Side-chain changes in a minibinder against an HTH iclR-type domain-containing protein

An arginine on a loop marks the binding site on the target, an HTH iclR-type domain-containing protein. Around it lie exposed leucines and a mix of acidic and basic side chains, faced here by a helical minibinder of 93 residues. Nothing was measured experimentally: all structures and binding effects are computed.

Target sequence: MPNVTAKERMKRSAVIELILGACIELDKLGESRDLHVVLMAIRLGNYQKRPMDVTALAAASGLPRTTVIRHIKALEELGRIKVVNTGRRHIPILIGTDRPLVKGFYRRLEQLVISAAANLSKVDSSQVDTKRNEMLIRRPSSPRVRGRQLRE

Starting binder sequence: LKEQIESAFENVLESITPESDAPVAAVTRVLTNAFDAAKAAGETELHKKVVQAYRDLHKGLLEFYEEDPEPEDLKKYLVVKRLLLKAKDFIFG

Co-folded model of the target and the binder:
């Protein structure tokens, strides 16, 4: 990667580790990763008191609308959600699926976020000359070796 | 089709060990794969059995983790195997 600084590589590594770790945690729940992404989008809308219809869930999950519909139908049939009809909108609502498996899942995701934030902060704090960075955001020439305590 | 699904259940039962990293994922995946296959094939009675087996297995997992949120690997393995055996017997027995 000829145009990527060592500091930038360390930052990208922290973010990539977070993303890969989140994918591993999704896979531990079973079913497909996409199905759990749909469940998380439904849960987000419920927690924020802004329940999402299919169009909003597709936007929130980044999945095609037809994929979201297929998963909603399967989830309803398997008893994981119910669909509430409000006029012409169909709103999926979670049915009591937040308990122990989900609890451990979010705790581990929170730790991944905390670890990534700490690693990013460590990389930024390894450079002393913060005043010169205000002008053009130029990186120092001697990046520090970061602590890498997280291995696969 | 029914034979293929039963074989997939048996393969998962044989592949899970106390050292398995994600035994819960393995059993829920084989059930959702069976759900998809039975639905696509139009096998209505098999589909109904798979749906009920999934619901029962999921309930059993929730109850287990409520009682023991961070189970030892051996305990998790034994419960997961028992629940999958129950599901297989319900569908194919």

Each candidate is made from and compared with the reference, the best design so far. Changed residues always belong to the binder, and their contact partners to the target.

The first candidate, H58R, replaces a histidine on binder helix 3 that rests against target Arg80. By the model's reckoning, it is a stronger binder than the start. Arg58 forms a salt bridge with Asp98 and packs against Leu101, which probably outweighs the like charge of nearby Arg80. H58R is carried forward.

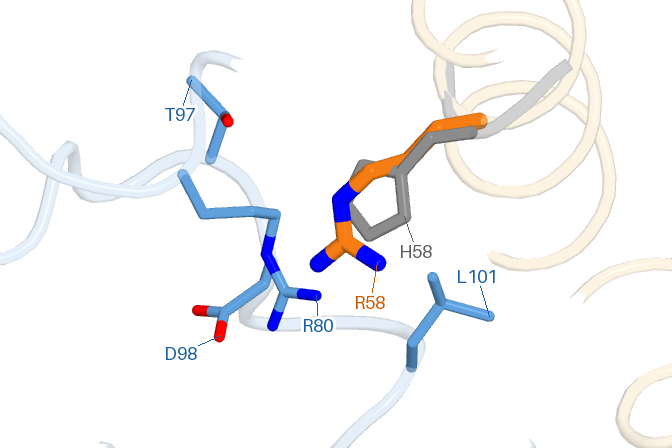
H58R, with the old side chain gray, the new one orange, and target Arg80, Thr97, Asp98 and Leu101 blue. Only one of the repeated predictions is pictured each time, with dashes for its possible hydrogen bonds; the discussion ignores those that don't recur across predictions.

V51L/Y54H alters helix 3, where Val51 grazes Glu77, and Tyr54 lies against Leu78 and Arg80 while hydrogen-bonding to Glu31 and Arg80. Introducing the pair is predicted to lower binding sharply. No reliable complex emerges, so contacts cannot assign the loss to either change.

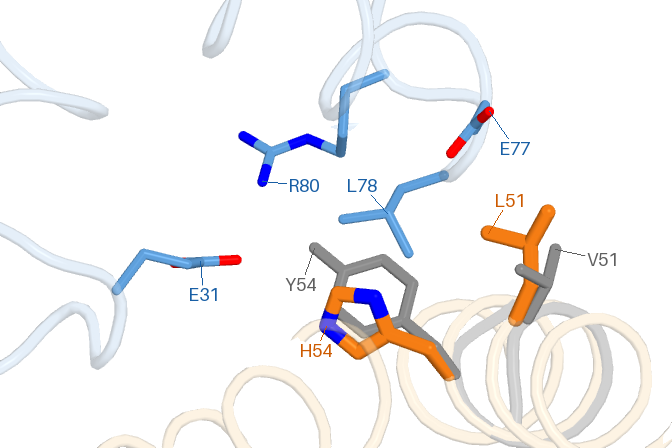
V51L/Y54H laid onto the reference pose, with target Glu31, Glu77, Leu78 and Arg80.

R58Y/L62Q replaces the arginine paired with Asp98 and a helix 3 leucine touching Thr97, Asp98, Pro100 and Leu101. Our model estimates that this diminishes binding. Tyr58 hydrogen-bonds to Arg80 but gives up the salt bridge, and Gln62 reaches only Thr97. Either loss could loosen the hold on this target loop.

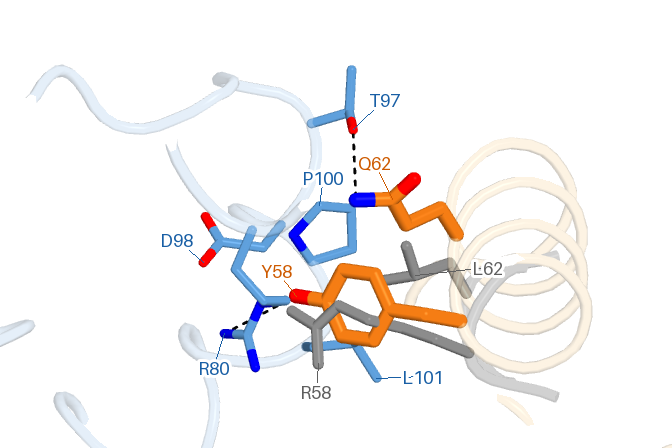
R58Y/L62Q with target Arg80, Thr97, Asp98, Pro100 and Leu101.

T28N/R58W changes Arg58 together with Thr28, which meets Gly30 and Glu31 from helix 2. The variant is modelled as a far weaker binder than the reference. Asn28 hydrogen-bonds to Glu31, but the binder shifts and Trp58 touches only Arg99. The bulky indole may fit poorly beside Arg80, though its effect is not isolated.

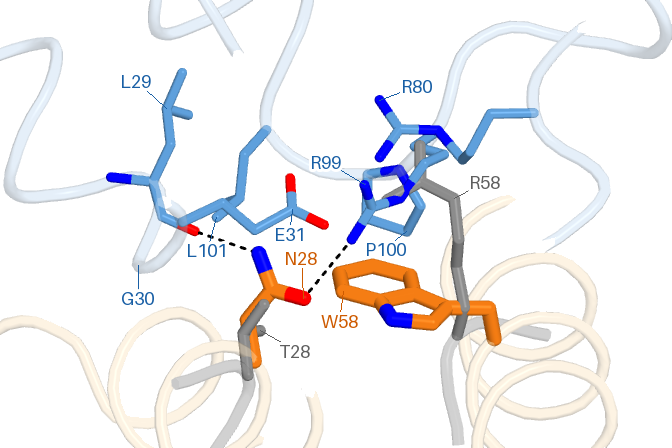
T28N/R58W with target Gly30, Glu31, Arg80, Arg99 and Leu101.

V24K/T32K puts two lysines on helix 2, where Val24 brushes Glu152 and Thr32 contacts Glu31. Introducing them is expected to lower binding greatly. The model finds no convincing placement to explain why, but nearby glutamates evidently do not guarantee a gain from positive charge.

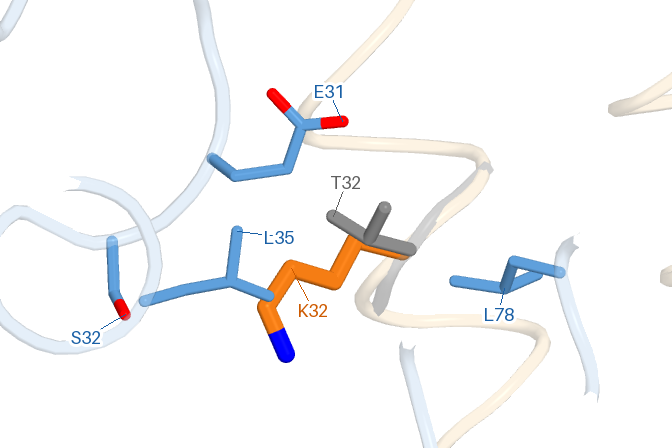
T32K laid onto the reference pose, with target Glu31, Ser32, Leu35 and Leu78.

R29Q/R58L/Y65A replaces Arg29, next to Gly30 on the target; Arg58, paired with Asp98; and Tyr65, which touches Leu101 and bonds to the Glu152 backbone. Our model estimates a large drop in binding. The bound arrangement is uncertain, and the three effects cannot be separated.

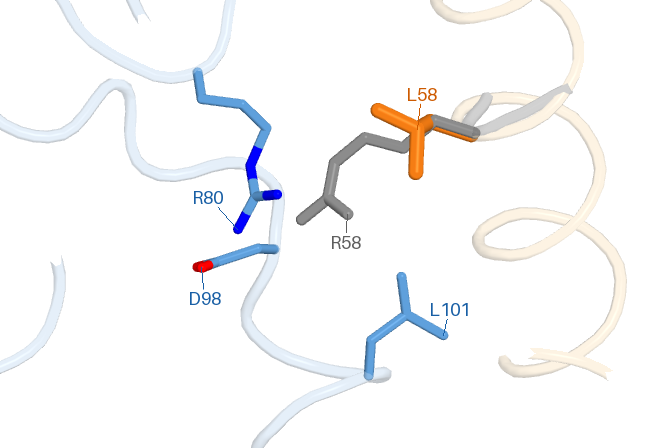
R58L laid onto the reference pose, with target Arg80, Asp98 and Leu101.

F35M/K39R alters helix 2, where Phe35 covers Ala74, Glu77 and Leu78, and Lys39 forms a salt bridge with Glu77. By the model's reckoning, this is a much weaker binder. Arg39 keeps the bridge, but Met35 reaches only Leu78, and binder Thr32 and Tyr54 lose some packing. A flexible methionine may cover the target helix less well than a flat ring.

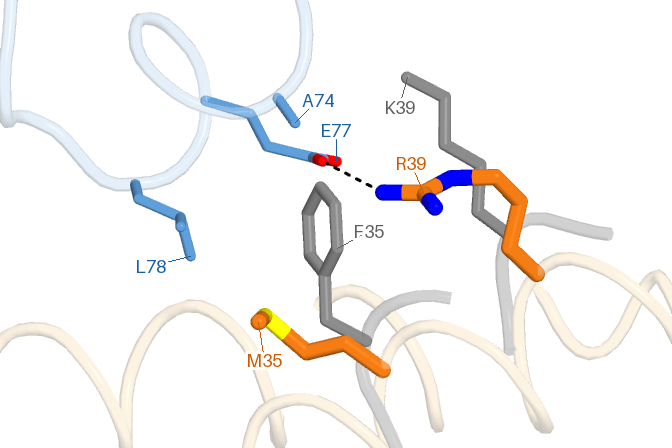
F35M/K39R with target Ala74, Glu77 and Leu78.

Y54I changes only the tyrosine that contacts Glu31, Leu78 and Arg80. Introducing it is predicted to lower binding steeply. The binder moves, and Ile54 retains just Leu78. A short, branched hydrocarbon apparently cannot replace the ring's reach and its hydrogen-bonding hydroxyl.

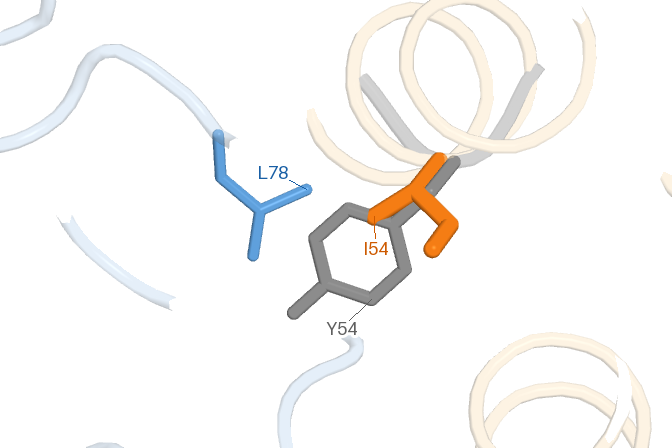
Y54I beside target Leu78, with the old binder laid onto the new pose.

D21E/K76L changes a loop aspartate at the fringe of target Lys28 and a helix 4 lysine touching Glu152. Our model estimates that the pair boosts binding. Glu21 still only skims Lys28 and Leu76 has no consistent partner, although binder Val24 now meets Leu101. These contacts do not clearly explain the gain. Both changes enter the reference.

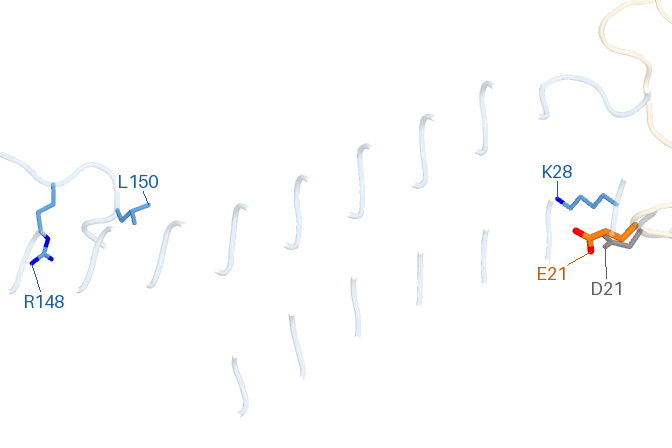
D21E with target Lys28, Arg148 and Leu150.

A25G/T32L changes helix 2 residues that rest on Lys28 and Glu31, respectively. The variant is computed to be a stronger binder and becomes the reference. Gly25 makes a backbone-to-backbone hydrogen bond with Lys28, perhaps because losing the methyl permits a closer approach, and Leu32 adds nonpolar contact with Leu78. Binder Arg29 gains a salt bridge to Asp27 and Pro71 a backbone bond to Lys103, while Tyr54 loses its bond to Glu31.

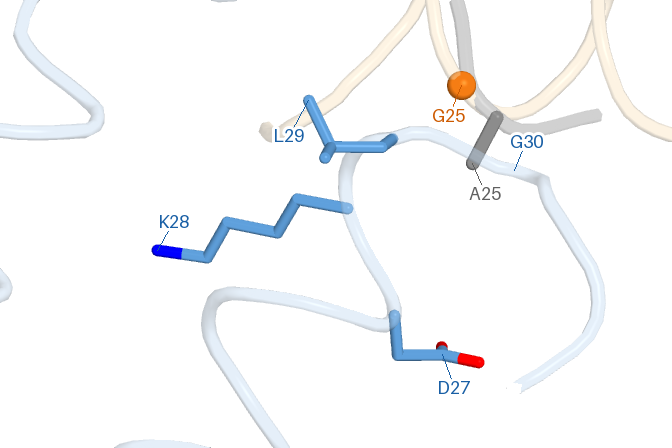
A25G with target Asp27, Lys28, Leu29 and Gly30.

Y54H replaces the tyrosine that now lies against Leu78 and Arg80 and hydrogen-bonds to the latter. Introducing it is expected to lower binding. His54 keeps only Leu78, and several other binder contacts lapse. As with isoleucine, failure to engage Arg80 is the likely cost.

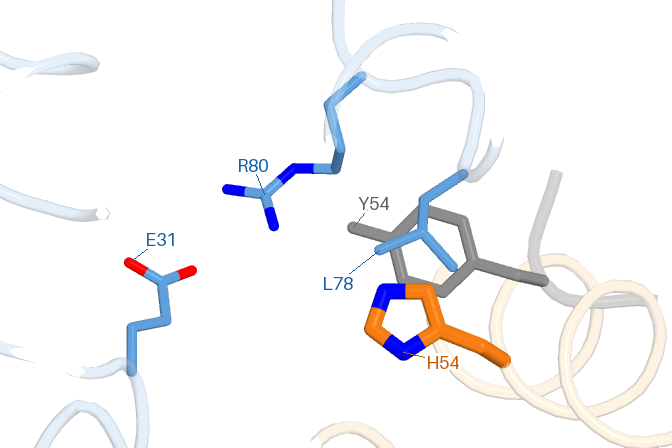
Y54H with target Glu31, Leu78 and Arg80.

H47K/R58Y changes His47 on helix 3, hydrogen-bonded to Glu77, and Arg58, now touching Arg80 and Leu101 and bonded to the Arg99 backbone. Our model estimates diminished binding. Tyr58 bonds to Arg80, and Lys47 forms a salt bridge with Glu77 as binder Lys39 loses its own. The two lysines may compete for one carboxylate.

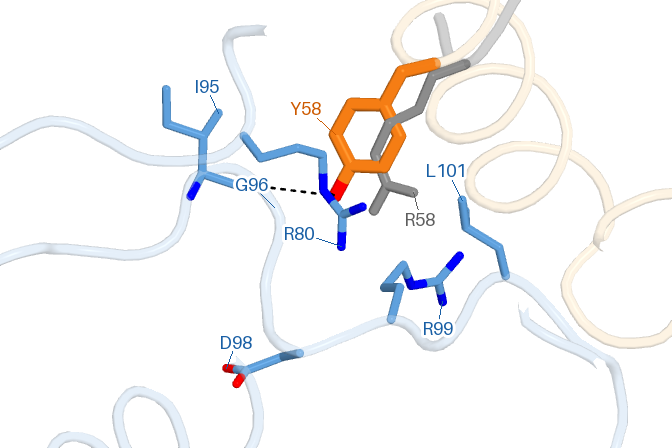
R58Y with target Arg80, Asp98, Arg99 and Leu101.

L32A/L61E replaces Leu32, against Glu31 and Leu78, and helix 3 Leu61, against Leu101. By the model's reckoning, the variant binds about as well as the reference, which stays. Ala32 loses Leu78, Glu61 still touches Leu101, and binder Arg29 loses its salt bridge. A restored bond from binder Tyr54 to Glu31 may partly compensate.

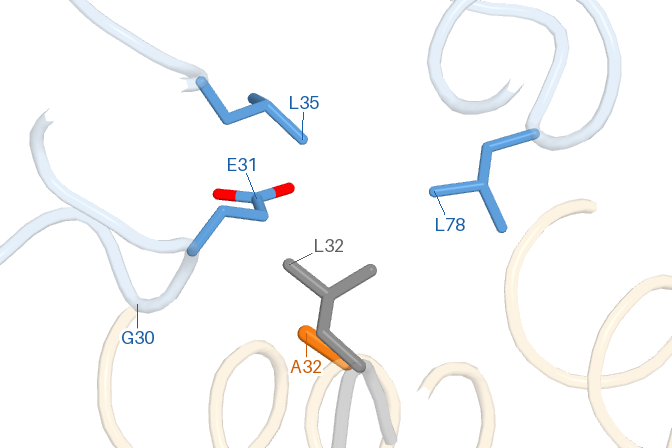
L32A with target Gly30, Glu31, Leu35 and Leu78.

L62T shortens another helix 3 residue lying against Leu101. Introducing it is predicted to leave binding essentially intact, and it is not adopted. Thr62 hardly reaches Leu101, suggesting that this contact matters little while neighbouring binder residues cover the same leucine.

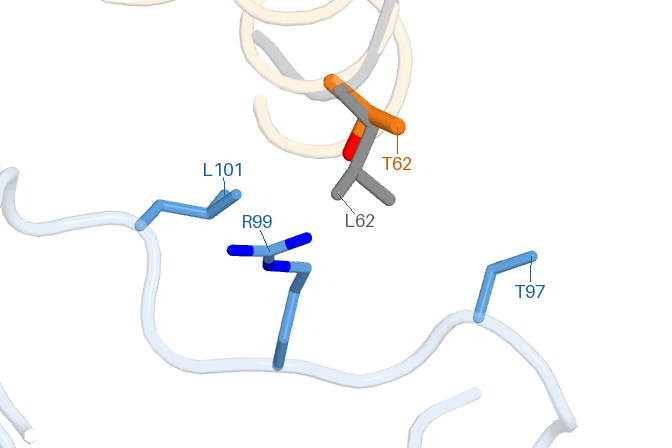
L62T with target Thr97, Arg99 and Leu101.

H47N/R55F replaces His47, bonded to Glu77, and Arg55, which bonds to that residue's backbone and leans on Leu78. Our model estimates greatly diminished binding. No dependable structure results. Phenylalanine cannot donate arginine's side-chain hydrogen bond, but either change could be responsible.

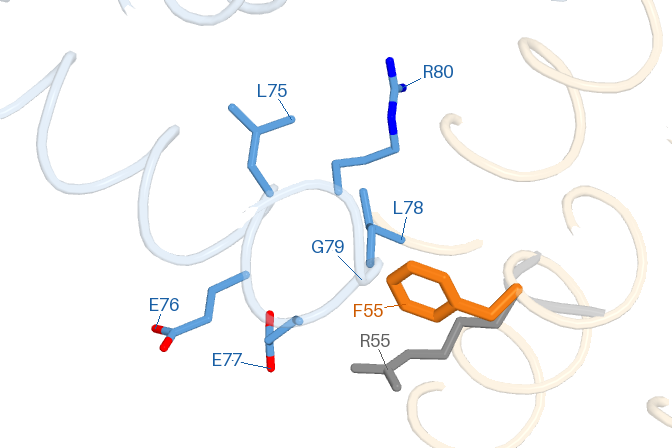
R55F laid onto the reference pose, with target Glu76, Glu77, Leu78 and Arg80.

T28Y/R29P/Y65R changes Thr28 and Arg29, which both touch Gly30, the latter also pairing with Asp27, and Tyr65, which lies along Arg99 and Leu101. The variant is modelled as a far weaker binder. Tyr28 adds contact with Leu101, but Pro29 loses Asp27 and may strain helix 2. Arg65 leaves Leu101 and, despite bonding to the Pro100 backbone, may be repelled by Arg99.

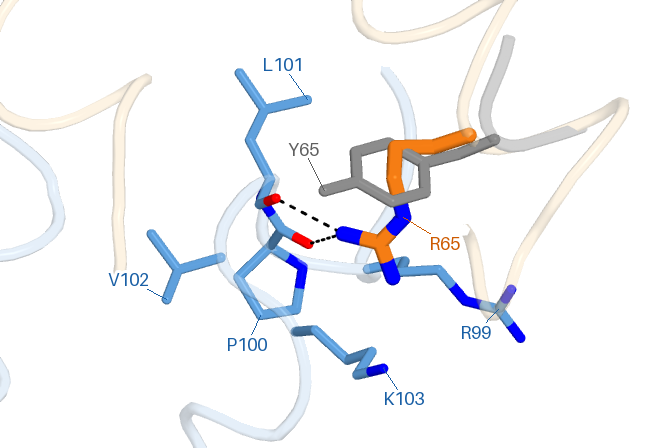
Y65R with target Arg99, Pro100, Leu101 and Lys103.

Y54L/L62Y swaps the tyrosine facing Leu78 and Arg80 with a leucine facing Leu101. Introducing the swap is expected to lower binding severely. The binder cannot be placed with confidence. The result agrees with the other replacements of Tyr54, although Tyr62 may contribute.

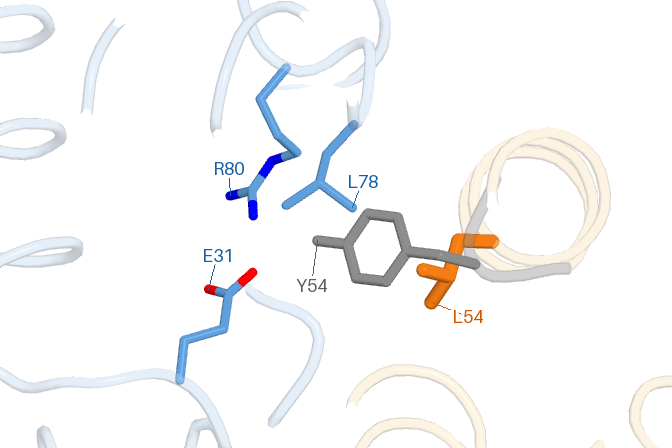
Y54L laid onto the reference pose, with target Glu31, Leu78 and Arg80.

E21D/V24E/R58Y changes Glu21, marginally touching Lys28; Val24, against Leu101; and Arg58, contacting Arg80, Arg99 and Leu101. Our model estimates that the combination boosts binding, and it is kept. Asp21 forms a salt bridge with Lys28, while Glu24 meets Leu101 and Val102 and bonds to the Lys103 backbone. Tyr58 hydrogen-bonds to both Arg80 and Asp98 without arginine's repulsion. The earlier Tyr58 candidates lacked the Asp98 bond, so its value may depend on the accompanying changes.

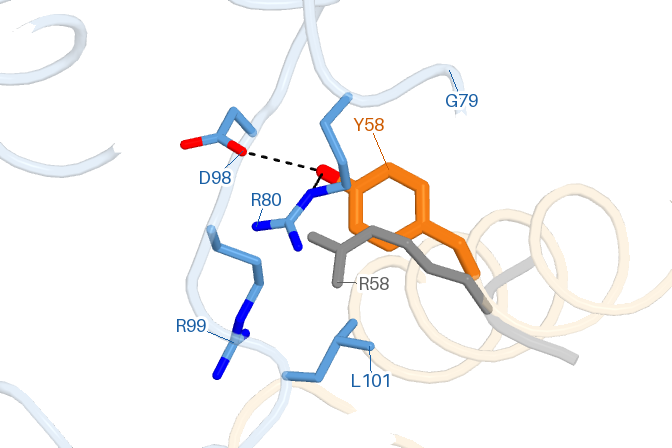
R58Y with target Gly79, Arg80, Asp98, Arg99 and Leu101.

This candidate is the best overall and is predicted to bind far better than the start, from which it differs by V24E/A25G/T32L/H58Y/K76L.

Final binder sequence: LKEQIESAFENVLESITPESDAPEGAVTRVLLNAFDAAKAAGETELHKKVVQAYRDLYKGLLEFYEEDPEPEDLKLYLVVKRLLLKAKDFIFG

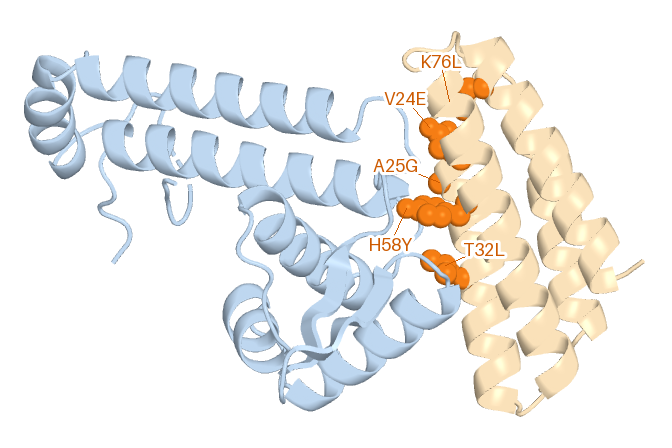
The final complex, with the target pale blue, the binder pale orange, and side chains that differ from the start as orange spheres.

The predictions favor a binder that covers target Leu78 and engages Arg80, most clearly through tyrosine at position 54. Position 58 does best with a long polar side chain, arginine or tyrosine, that reaches Leu101 and bonds to the target loop around Asp98. Around target Glu77, the favored designs retain the ring of Phe35 and the donors Lys39, His47 and Arg55. At the edges, binder Asp21, Gly25 and Arg29 suit the stretch around target Asp27 and Lys28, while Glu24 and Tyr65 hold the loop from Leu101 to Lys103, though none of these was varied alone.

Binder positions 32, 61 and 62 tolerate some substitutions. The predictions argue against replacing Tyr54 and, less directly, against tryptophan at 58, proline within helix 2, and added positive charge at 24, 32, 47 or 65.